# Side chains at a minibinder interface with a DUF3037 protein

The target is a bacterial DUF3037 domain-containing protein.

Target sequence: MHAPEVYDYAIVRVVPRVEREEFINAGVILSCQRTGFLQAAIALDEARLLALDPHADIDTVRRHLAAIVAICAGDEACGPIARLPYRQRFHWLTAKRSAIIQTSPVHTGRCTDAAAALEHIMDRMVRPLP

Starting binder sequence: GSSFEEEFESLFEEALNEGSEEALIKLAVLIAEAKSEGSEDIEEFRKVVRKYSPEQFKKILSLLFNGNDALFEFYADFFLEFR

This is the structural model for those sequences.
């Protein structure tokens, strides 16, 4: 009964040593403009991260990943950033940067249920393969 | 001299000097649009980033995140890549 809607998403990457360009996928940020959907899902595999860099600061990575979720949710504890329209918050979250948390390029898809699409992409791109 | 540069400078100074949350939000929107893929304003954005000190941009981030340390750390190097 529902018409498909266009969404945008990006994969959240943890890049423990930026100069080495090695990373693990740790989440998905998904935006659907028509319904005002903006959420992130996170699944950090700490063992894989430490395999890339035994000195990775897990607590800092966790705090940064939580910040993505909070900004997506519009949590007013984040400050005025939370009051930006959802499209501008998505742009802030997916902006290119040379830091330990980065994203993939933005990809586009279609769905009838944005929350279900988010979990599907998490299963395919982030969580361990069956 | 561009209209982007003039708008950015006006909002930047209003947010820093007057503490205007409205100016701060408008500035954050302008930054998001300048950094979006295909933006024609990216070079003007680089010019204004170079015009102000890193300390001034850190103040903007602190205001934008209401002094939240985790969010500030998350974005601490955000503007350095455009200098």
């Amino acid at each position: 009964m529902h018409a498909p809607e266009v969404y945008d998403y990006a994969i959240v990457r943890v890049v423990p040593r930026v100069e080495r360009e090695e990373f693990i996928n740790a989440g998905v940020i998904l935006s659907c403009q028509r319904t005002g959907f903006l959420q992130a899902a996170i699944a950090l595999d700490e063992a894989r991260l430490l395999a890339l860099d035994p000195h990775a600061d897990i607590d800092t990575v966790r705090r940064h990943l939580a910040a993505i979720v909070a900004i997506c949710a519009g949590d007013e504890a984040c400050g005025p950033i939370a009051r930006l329209p959802y499209r501008q918050r998505f742009h802030w979250l997916t902006a290119k940067r040379s830091a330990i948390i980065q994203t993939s390029p933005v990809h586009t898809g279609r769905c009838t249920d944005a929350a279900a699409a988010l979990e599907h992409i998490m299963d395919r791109m982030v969580r361990p393969l069956p | 001299g561009s209209s982007f540069e003039e708008e950015f400078e006006s909002l930047f100074e209003e947010a820093l000097n007057e503490g205007s949350e409205e100016a701060l939000i408008k500035l954050a929107v302008l930054i998001a649009e300048a950094k979006s893929e295909g933006s024609e304003d990216i070079e003007e954005f680089r010019k204004v980033v170079r015009k102000y000190s890193p300390e001034q941009f850190k103040k903007i981030l602190s205001l934008l995140f209401n002094g939240n340390d985790a969010l500030f750390e998350f974005y601490a190097d955000f503007f350095l890549e455009f200098r």

All structures and binding outcomes here come from computational prediction, not from measurement.

## Binder helices 2 and 4 around target Ile81 and Arg83

Round 1 makes three substitutions in the starting binder, Ala32Glu, Leu64Val and Phe65Tyr, and scores far below it. Originally, binder Ala32 rests against target Gln88, while Leu64 and Phe65 both meet target Ile81, with Leu64 also reaching Pro80 and Trp92. The variant cannot be placed reliably. A shorter valine and two more polar side chains may suit this surface poorly, but their effects cannot be separated.

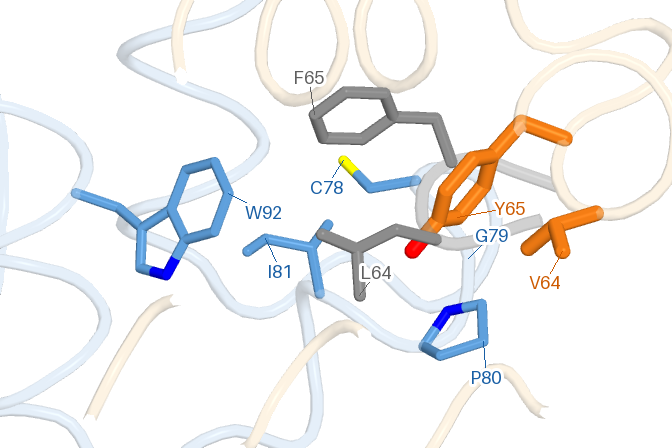
Phe65Tyr and Leu64Val overlaid on the earlier pose near target Pro80, Ile81 and Trp92, with old side chains gray, new ones orange and target residues blue. Throughout, dashed lines are the polar contacts of just the one model drawn; the text counts only contacts that most of the models share.

Round 2 combines Glu21Leu, Ala32Ile and Leu64Val, and predicted binding is greatly reduced. Again no dependable pose emerges. Leucine cannot make binder Glu21's salt bridge to target Arg83, and isoleucine adds bulk beside target Gln88. Leu64Val, common to both rounds, is a suspect but is not tested alone.

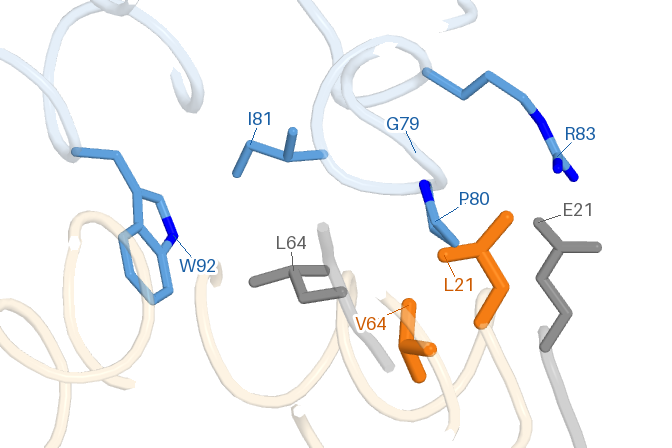
Leu64Val and Glu21Leu overlaid on the earlier pose near target Pro80, Ile81, Arg83 and Trp92.

In round 3, Ile25Ala, Lys35Arg and Asn68Tyr come out behind in the prediction. Binder Ile25 lies against target Arg83, whereas alanine only grazes Leu84. Binder Arg35 gains a hydrogen bond to the target's Lys96 backbone, and Tyr68 meets target Cys78. These gains apparently fail to offset looser packing along helix 2.

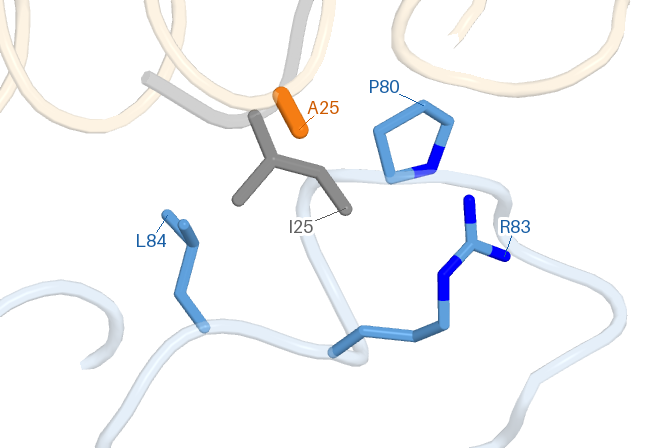
Ile25Ala beside target Pro80, Arg83 and Leu84.

Round 4, Leu64Arg with Tyr75Ile, is strongly disfavored by the calculation. Both original side chains touch target Trp92, and the tyrosine also hydrogen-bonds to its backbone. Neither replacement keeps a stable contact, and the binder shifts. A charge in a nonpolar patch and the loss of the tyrosine ring could each contribute.

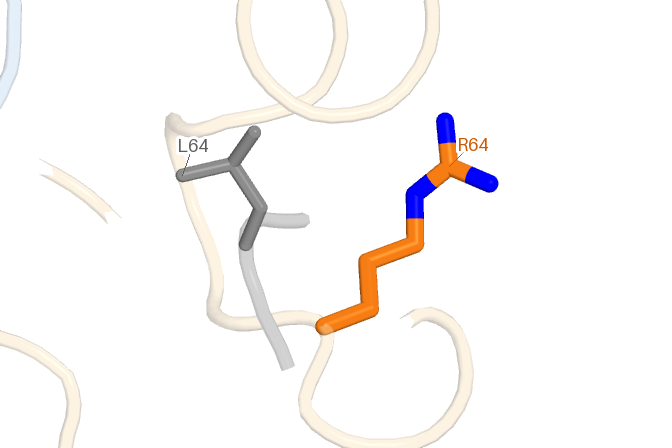
Leu64Arg with the old binder overlaid on the new pose, and no target residue near enough to draw.

Round 5 pairs Glu21Asp with Leu24Trp and scores far below the running best, still the starting design. Both original residues lie against target Pro80, and Glu21 pairs with target Arg83. Aspartate has less reach and tryptophan may crowd the proline, though the pose is too uncertain to check either idea.

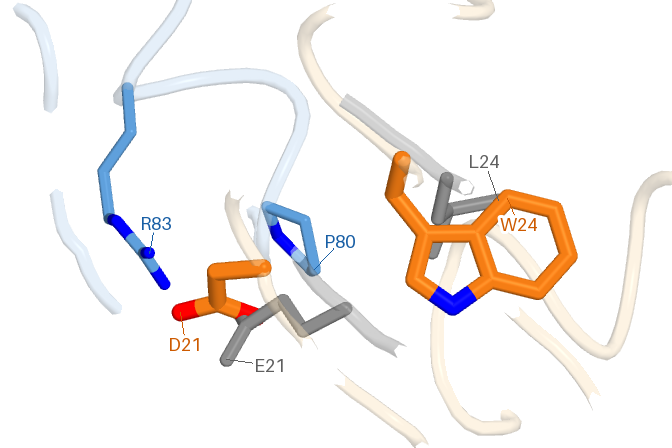
Glu21Asp and Leu24Trp overlaid on the earlier pose beside target Pro80 and Arg83.

Round 6 introduces Ile25Glu and Phe72Val, which are predicted to be beneficial and become part of the running best. Where isoleucine merely leans on target Arg83, Glu25 forms a salt bridge, joining binder Glu21 at that positive charge. Position 72 has no lasting target contact before or after. The new charge pair is the likelier explanation, although an indirect effect of Val72 remains possible.

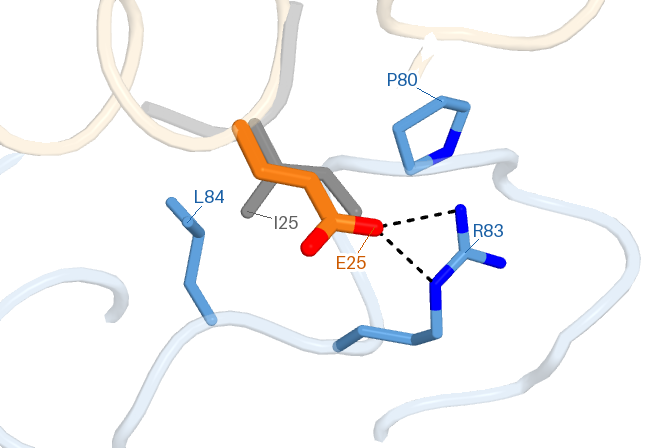
Ile25Glu beside target Pro80, Arg83 and Leu84.

## Binder helices 2 and 5 around target Ile101 and Trp92

With Leu24Met and Phe74Leu in round 7, predicted binding is reduced relative to the new running best. Binder Phe74, on helix 5, spans target His64, Ala67, Ile68, Arg97 and Ile101; leucine keeps only His64 and Ile101. Binder Met24 gains contact with target Pro80, while Glu73 loses its salt bridge to target Arg63. Which substitution is responsible is unclear.

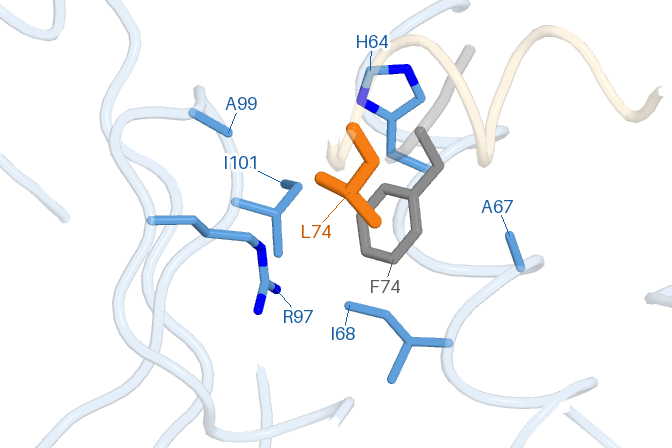
Phe74Leu among target His64, Ala67, Ile68, Arg97 and Ile101.

Round 8, Glu73Leu plus Phe78Ile, comes out far behind in the prediction. Binder Glu73 contacts target Arg63 and His64, while leucine holds neither. Binder Phe78 covers target Trp92, Ala95 and Arg97, but isoleucine reaches only Trp92. Binder Tyr75 also loses its hydrogen bond, suggesting that the disturbance spreads along helix 5.

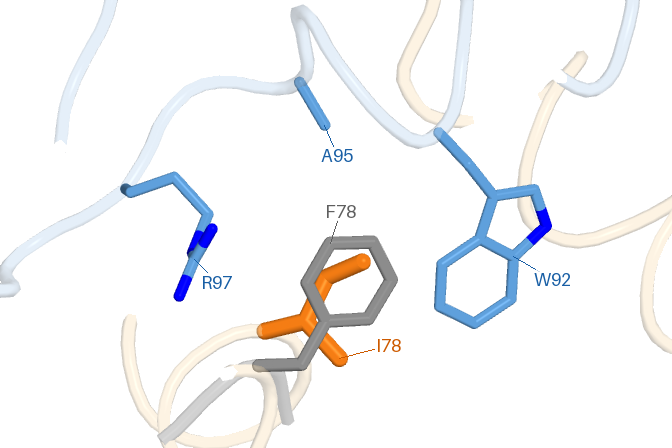
Phe78Ile beside target Trp92, Ala95 and Arg97.

The calculation strongly disfavors round 9's Glu25Asp, Glu37Thr and Leu61Met. Binder Asp25 retains the salt bridge to target Arg83, and Met61 meets target Trp92 more fully than leucine does. The clearest loss is in the loop after helix 2, where binder Glu37 touches target Val106 and hydrogen-bonds to its backbone. Threonine, perhaps too short, does neither.

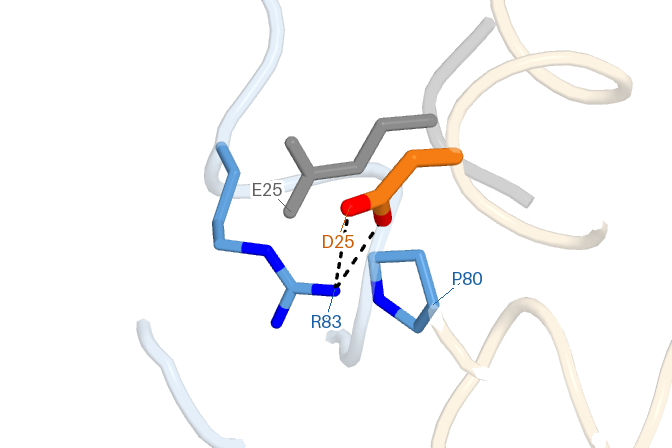
Glu25Asp beside target Pro80 and Arg83.

Round 10 tries Ser36Arg with Phe74Leu, and predicted binding is essentially unchanged, so the running best stays. Binder Arg36 keeps serine's contact with target His91 but brings a like charge near target Arg87. Leu74 again touches only target His64 and Ile101. The neutral result suggests that leucine is tolerable here and casts some suspicion on Met24 in round 7.

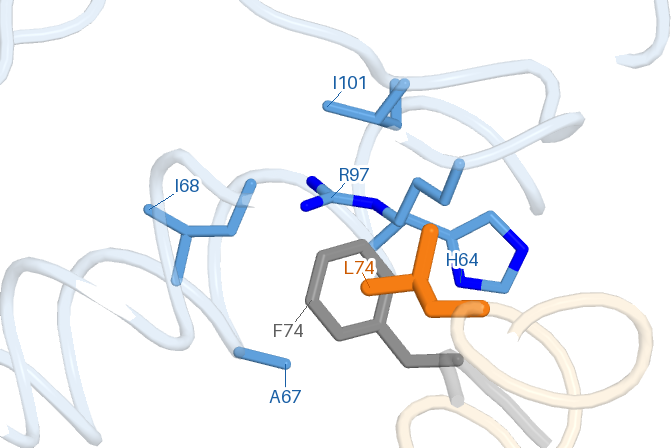
Phe74Leu among target His64, Ile68, Arg97 and Ile101.

In round 11, Ala32Gln and Tyr75Leu score far below the running best. Binder Gln32 trades alanine's contact with target Gln88 for His91 and Trp92, and neighboring Glu33 loses its hydrogen bond to Gln88. Binder Leu75 still touches target Trp92 but gives up tyrosine's hydrogen bond and its contacts with Ile71 and Arg97. Crowding at 32 and a smaller footprint at 75 are both plausible causes.

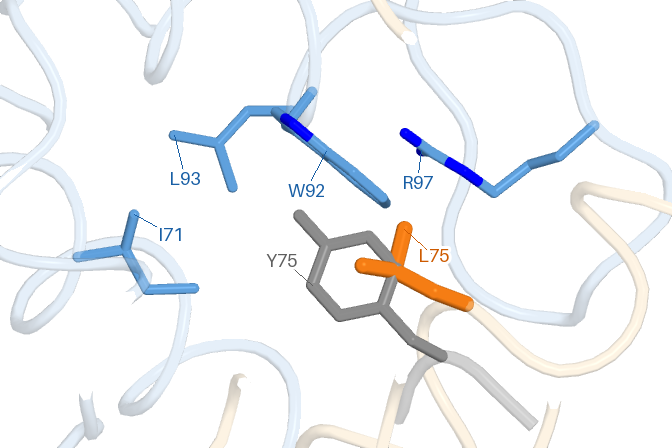
Tyr75Leu among target Ile71, Trp92, Leu93 and Arg97.

Round 12 combines Glu21Lys and Phe74Met, a pair predicted to be strongly deleterious. Binder Lys21 loses the salt bridge to target Arg83, which should now repel it. The pose shifts, and Met74 leaves phenylalanine's site for target Trp92. Charge reversal is an appealing explanation, but the methionine may share responsibility.

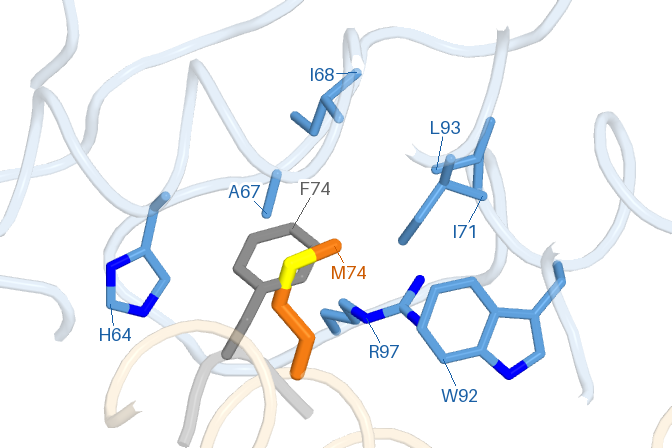
Phe74Met among target His64, Ile68, Trp92 and Arg97.

## Binder loops and helices near target Cys78, Arg87 and Lys96

Predicted binding is sharply reduced in round 13 by Asn68Asp and Leu71Gly. Binder Asn68 only brushes target Ala77, so little contact is lost there. Binder Leu71, however, fits against target Ala67, Ile71 and Cys78, and glycine keeps none of these. Glycine also tends to destabilize helices, so the cost may extend beyond lost packing.

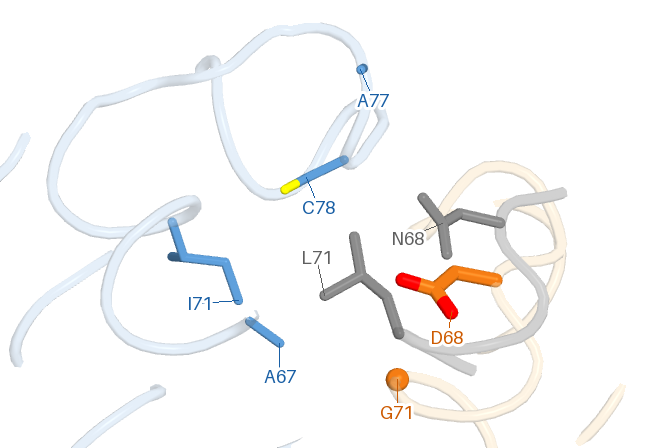
Leu71Gly and Asn68Asp near target Ala67, Ile71, Ala77 and Cys78.

Round 14, Glu33Arg with Phe74Leu, is predicted to be about neutral and is not kept. Binder Arg33 forfeits glutamate's salt bridge to target Arg87 and hydrogen bond to Gln88, while Leu74 makes the same reduced contacts as before. The polar links at 33 thus appear dispensable, perhaps offset by new packing of binder Leu61 and Phe65 against target Trp92.

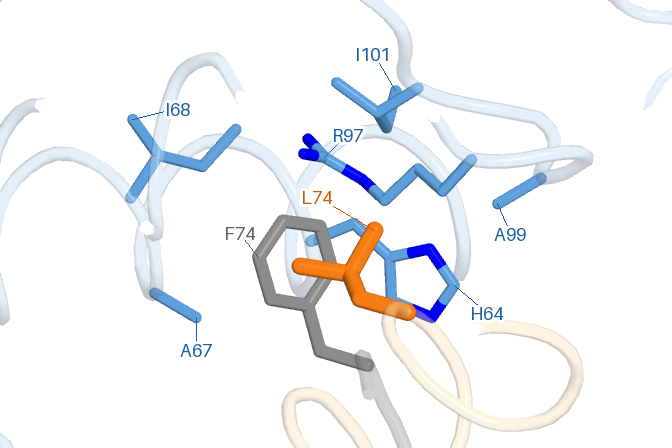
Phe74Leu among target His64, Arg97, Ala99 and Ile101.

Round 15 brings Phe65Val, Asn66His and Phe78Val, and comes out far behind in the prediction. Binder Val65 loses phenylalanine's contact with target Ile81, and Val78 keeps target Trp92 but not Ala95 or Arg97. Position 66 makes only glancing contact either way. Binder Leu64's backbone hydrogen bond to target Ile81 also disappears. Shrinking two aromatic side chains probably leaves too little surface covered.

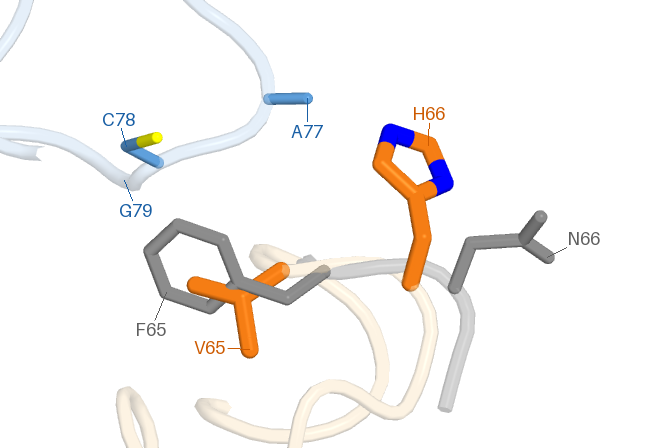
Phe65Val and Asn66His near target Ala77, Cys78 and Gly79, with the old binder overlaid on the new pose.

In round 16, Ala28Gly, Lys35Arg and Phe74Leu are favored by the calculation and carried forward. Binder Gly28 gives up alanine's packing against target Leu84 and Trp92 but retains the backbone hydrogen bond to Trp92. Binder Arg35 keeps lysine's contact with target Ala95 and adds a hydrogen bond to the Lys96 backbone. Leu74, in place of the broader phenylalanine, sits against target Ile68 and Ile101.

Elsewhere, binder Phe65 gains target Trp92, and Asn66 hydrogen-bonds to the target's Ala77 backbone. Glycine may let the surfaces settle differently, but no single substitution earns the credit: Arg35 and Leu74 both also occur in variants that score lower.

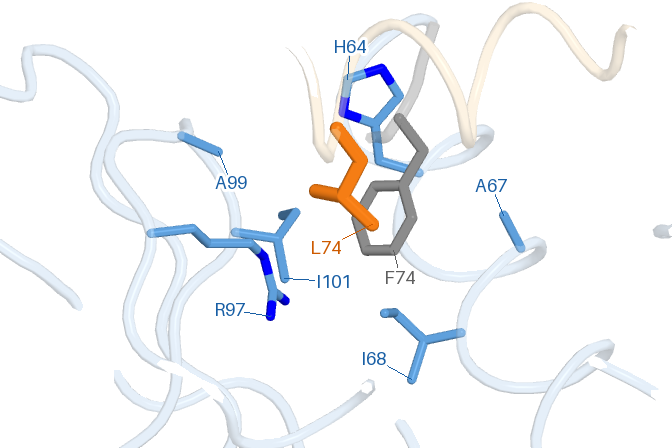
Phe74Leu among target His64, Ile68, Arg97 and Ile101.

Round 17 adds Ser36Arg, Leu71Ala and Tyr75Phe to this running best; predicted binding is about unchanged, and they are not retained. Binder position 36 still touches target His91, while Ala71 loses nearly all of leucine's packing. Binder Phe75 cannot make tyrosine's hydrogen bond, yet contacts target Ile71, Trp92 and Leu93. Alongside rounds 4 and 11, this suggests that the ring matters more than the hydroxyl. Set against round 13, it hints that position 71 can shrink if the helix is preserved or a neighbor compensates.

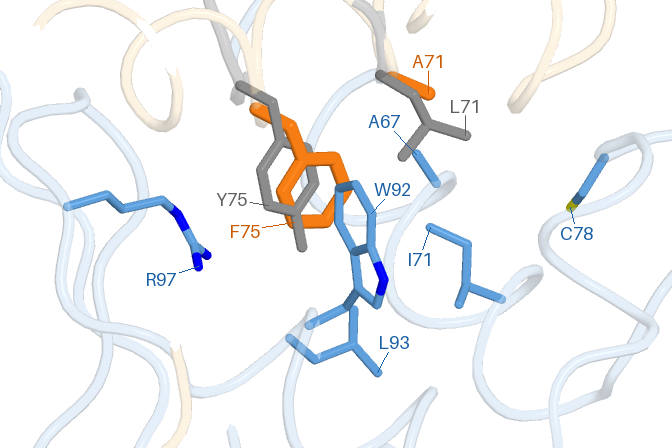
Tyr75Phe and Leu71Ala near target Ala67, Ile71, Trp92 and Leu93.

Round 18, with Glu37Asp, Phe65Arg and Asn66Pro, scores far below the running best. No reliable pose is found, so only the earlier contacts offer clues. Aspartate may fall short of target Val106. Arginine puts a charge where binder Phe65 meets target Ile71, Ile81 and Trp92, and proline restricts the loop that hydrogen-bonds to target Ala77.

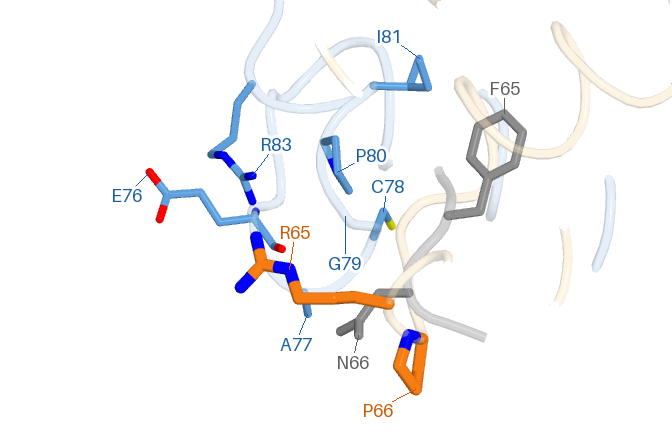
Phe65Arg and Asn66Pro overlaid on the earlier pose near target Ala77, Cys78 and Ile81.

## The whole interface

The best design overall is that of round 16, carrying Ile25Glu, Ala28Gly, Lys35Arg, Phe72Val and Phe74Leu. It scores far above the starting binder, and its interface is predicted with confidence.

Final binder sequence: GSSFEEEFESLFEEALNEGSEEALEKLGVLIAEARSEGSEDIEEFRKVVRKYSPEQFKKILSLLFNGNDALVELYADFFLEFR

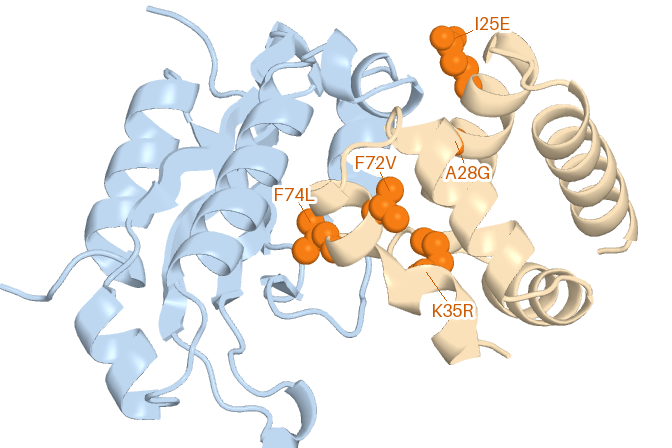
The final complex, with the target pale blue, the binder pale orange and side chains that differ from the start as orange spheres.

Because every round changes several residues, the preferences at individual positions are inferences. The predictions favor a nonpolar core around target Trp92 and Ile81, supplied by binder Ile31, Leu64, Phe65, an aromatic ring at 75 and Phe78. They favor small residues at binder positions 28 and 32, and leucine or phenylalanine at 74, facing target Ile68 and Ile101.

Around that core, they favor glutamates at binder positions 21 and 25 for target Arg83, and Glu37 reaching the target's Val106 backbone. Binder Arg35 adds a backbone hydrogen bond as part of a favored combination. The salt bridges to target Arg63 and Arg87 appear optional.

The predictions disfavor combinations that put charge at binder position 64 or 65, replace the rings at 65, 75 or 78 with smaller aliphatic side chains, enlarge Ala32, alter Glu21, shorten Glu37 or place glycine at 71.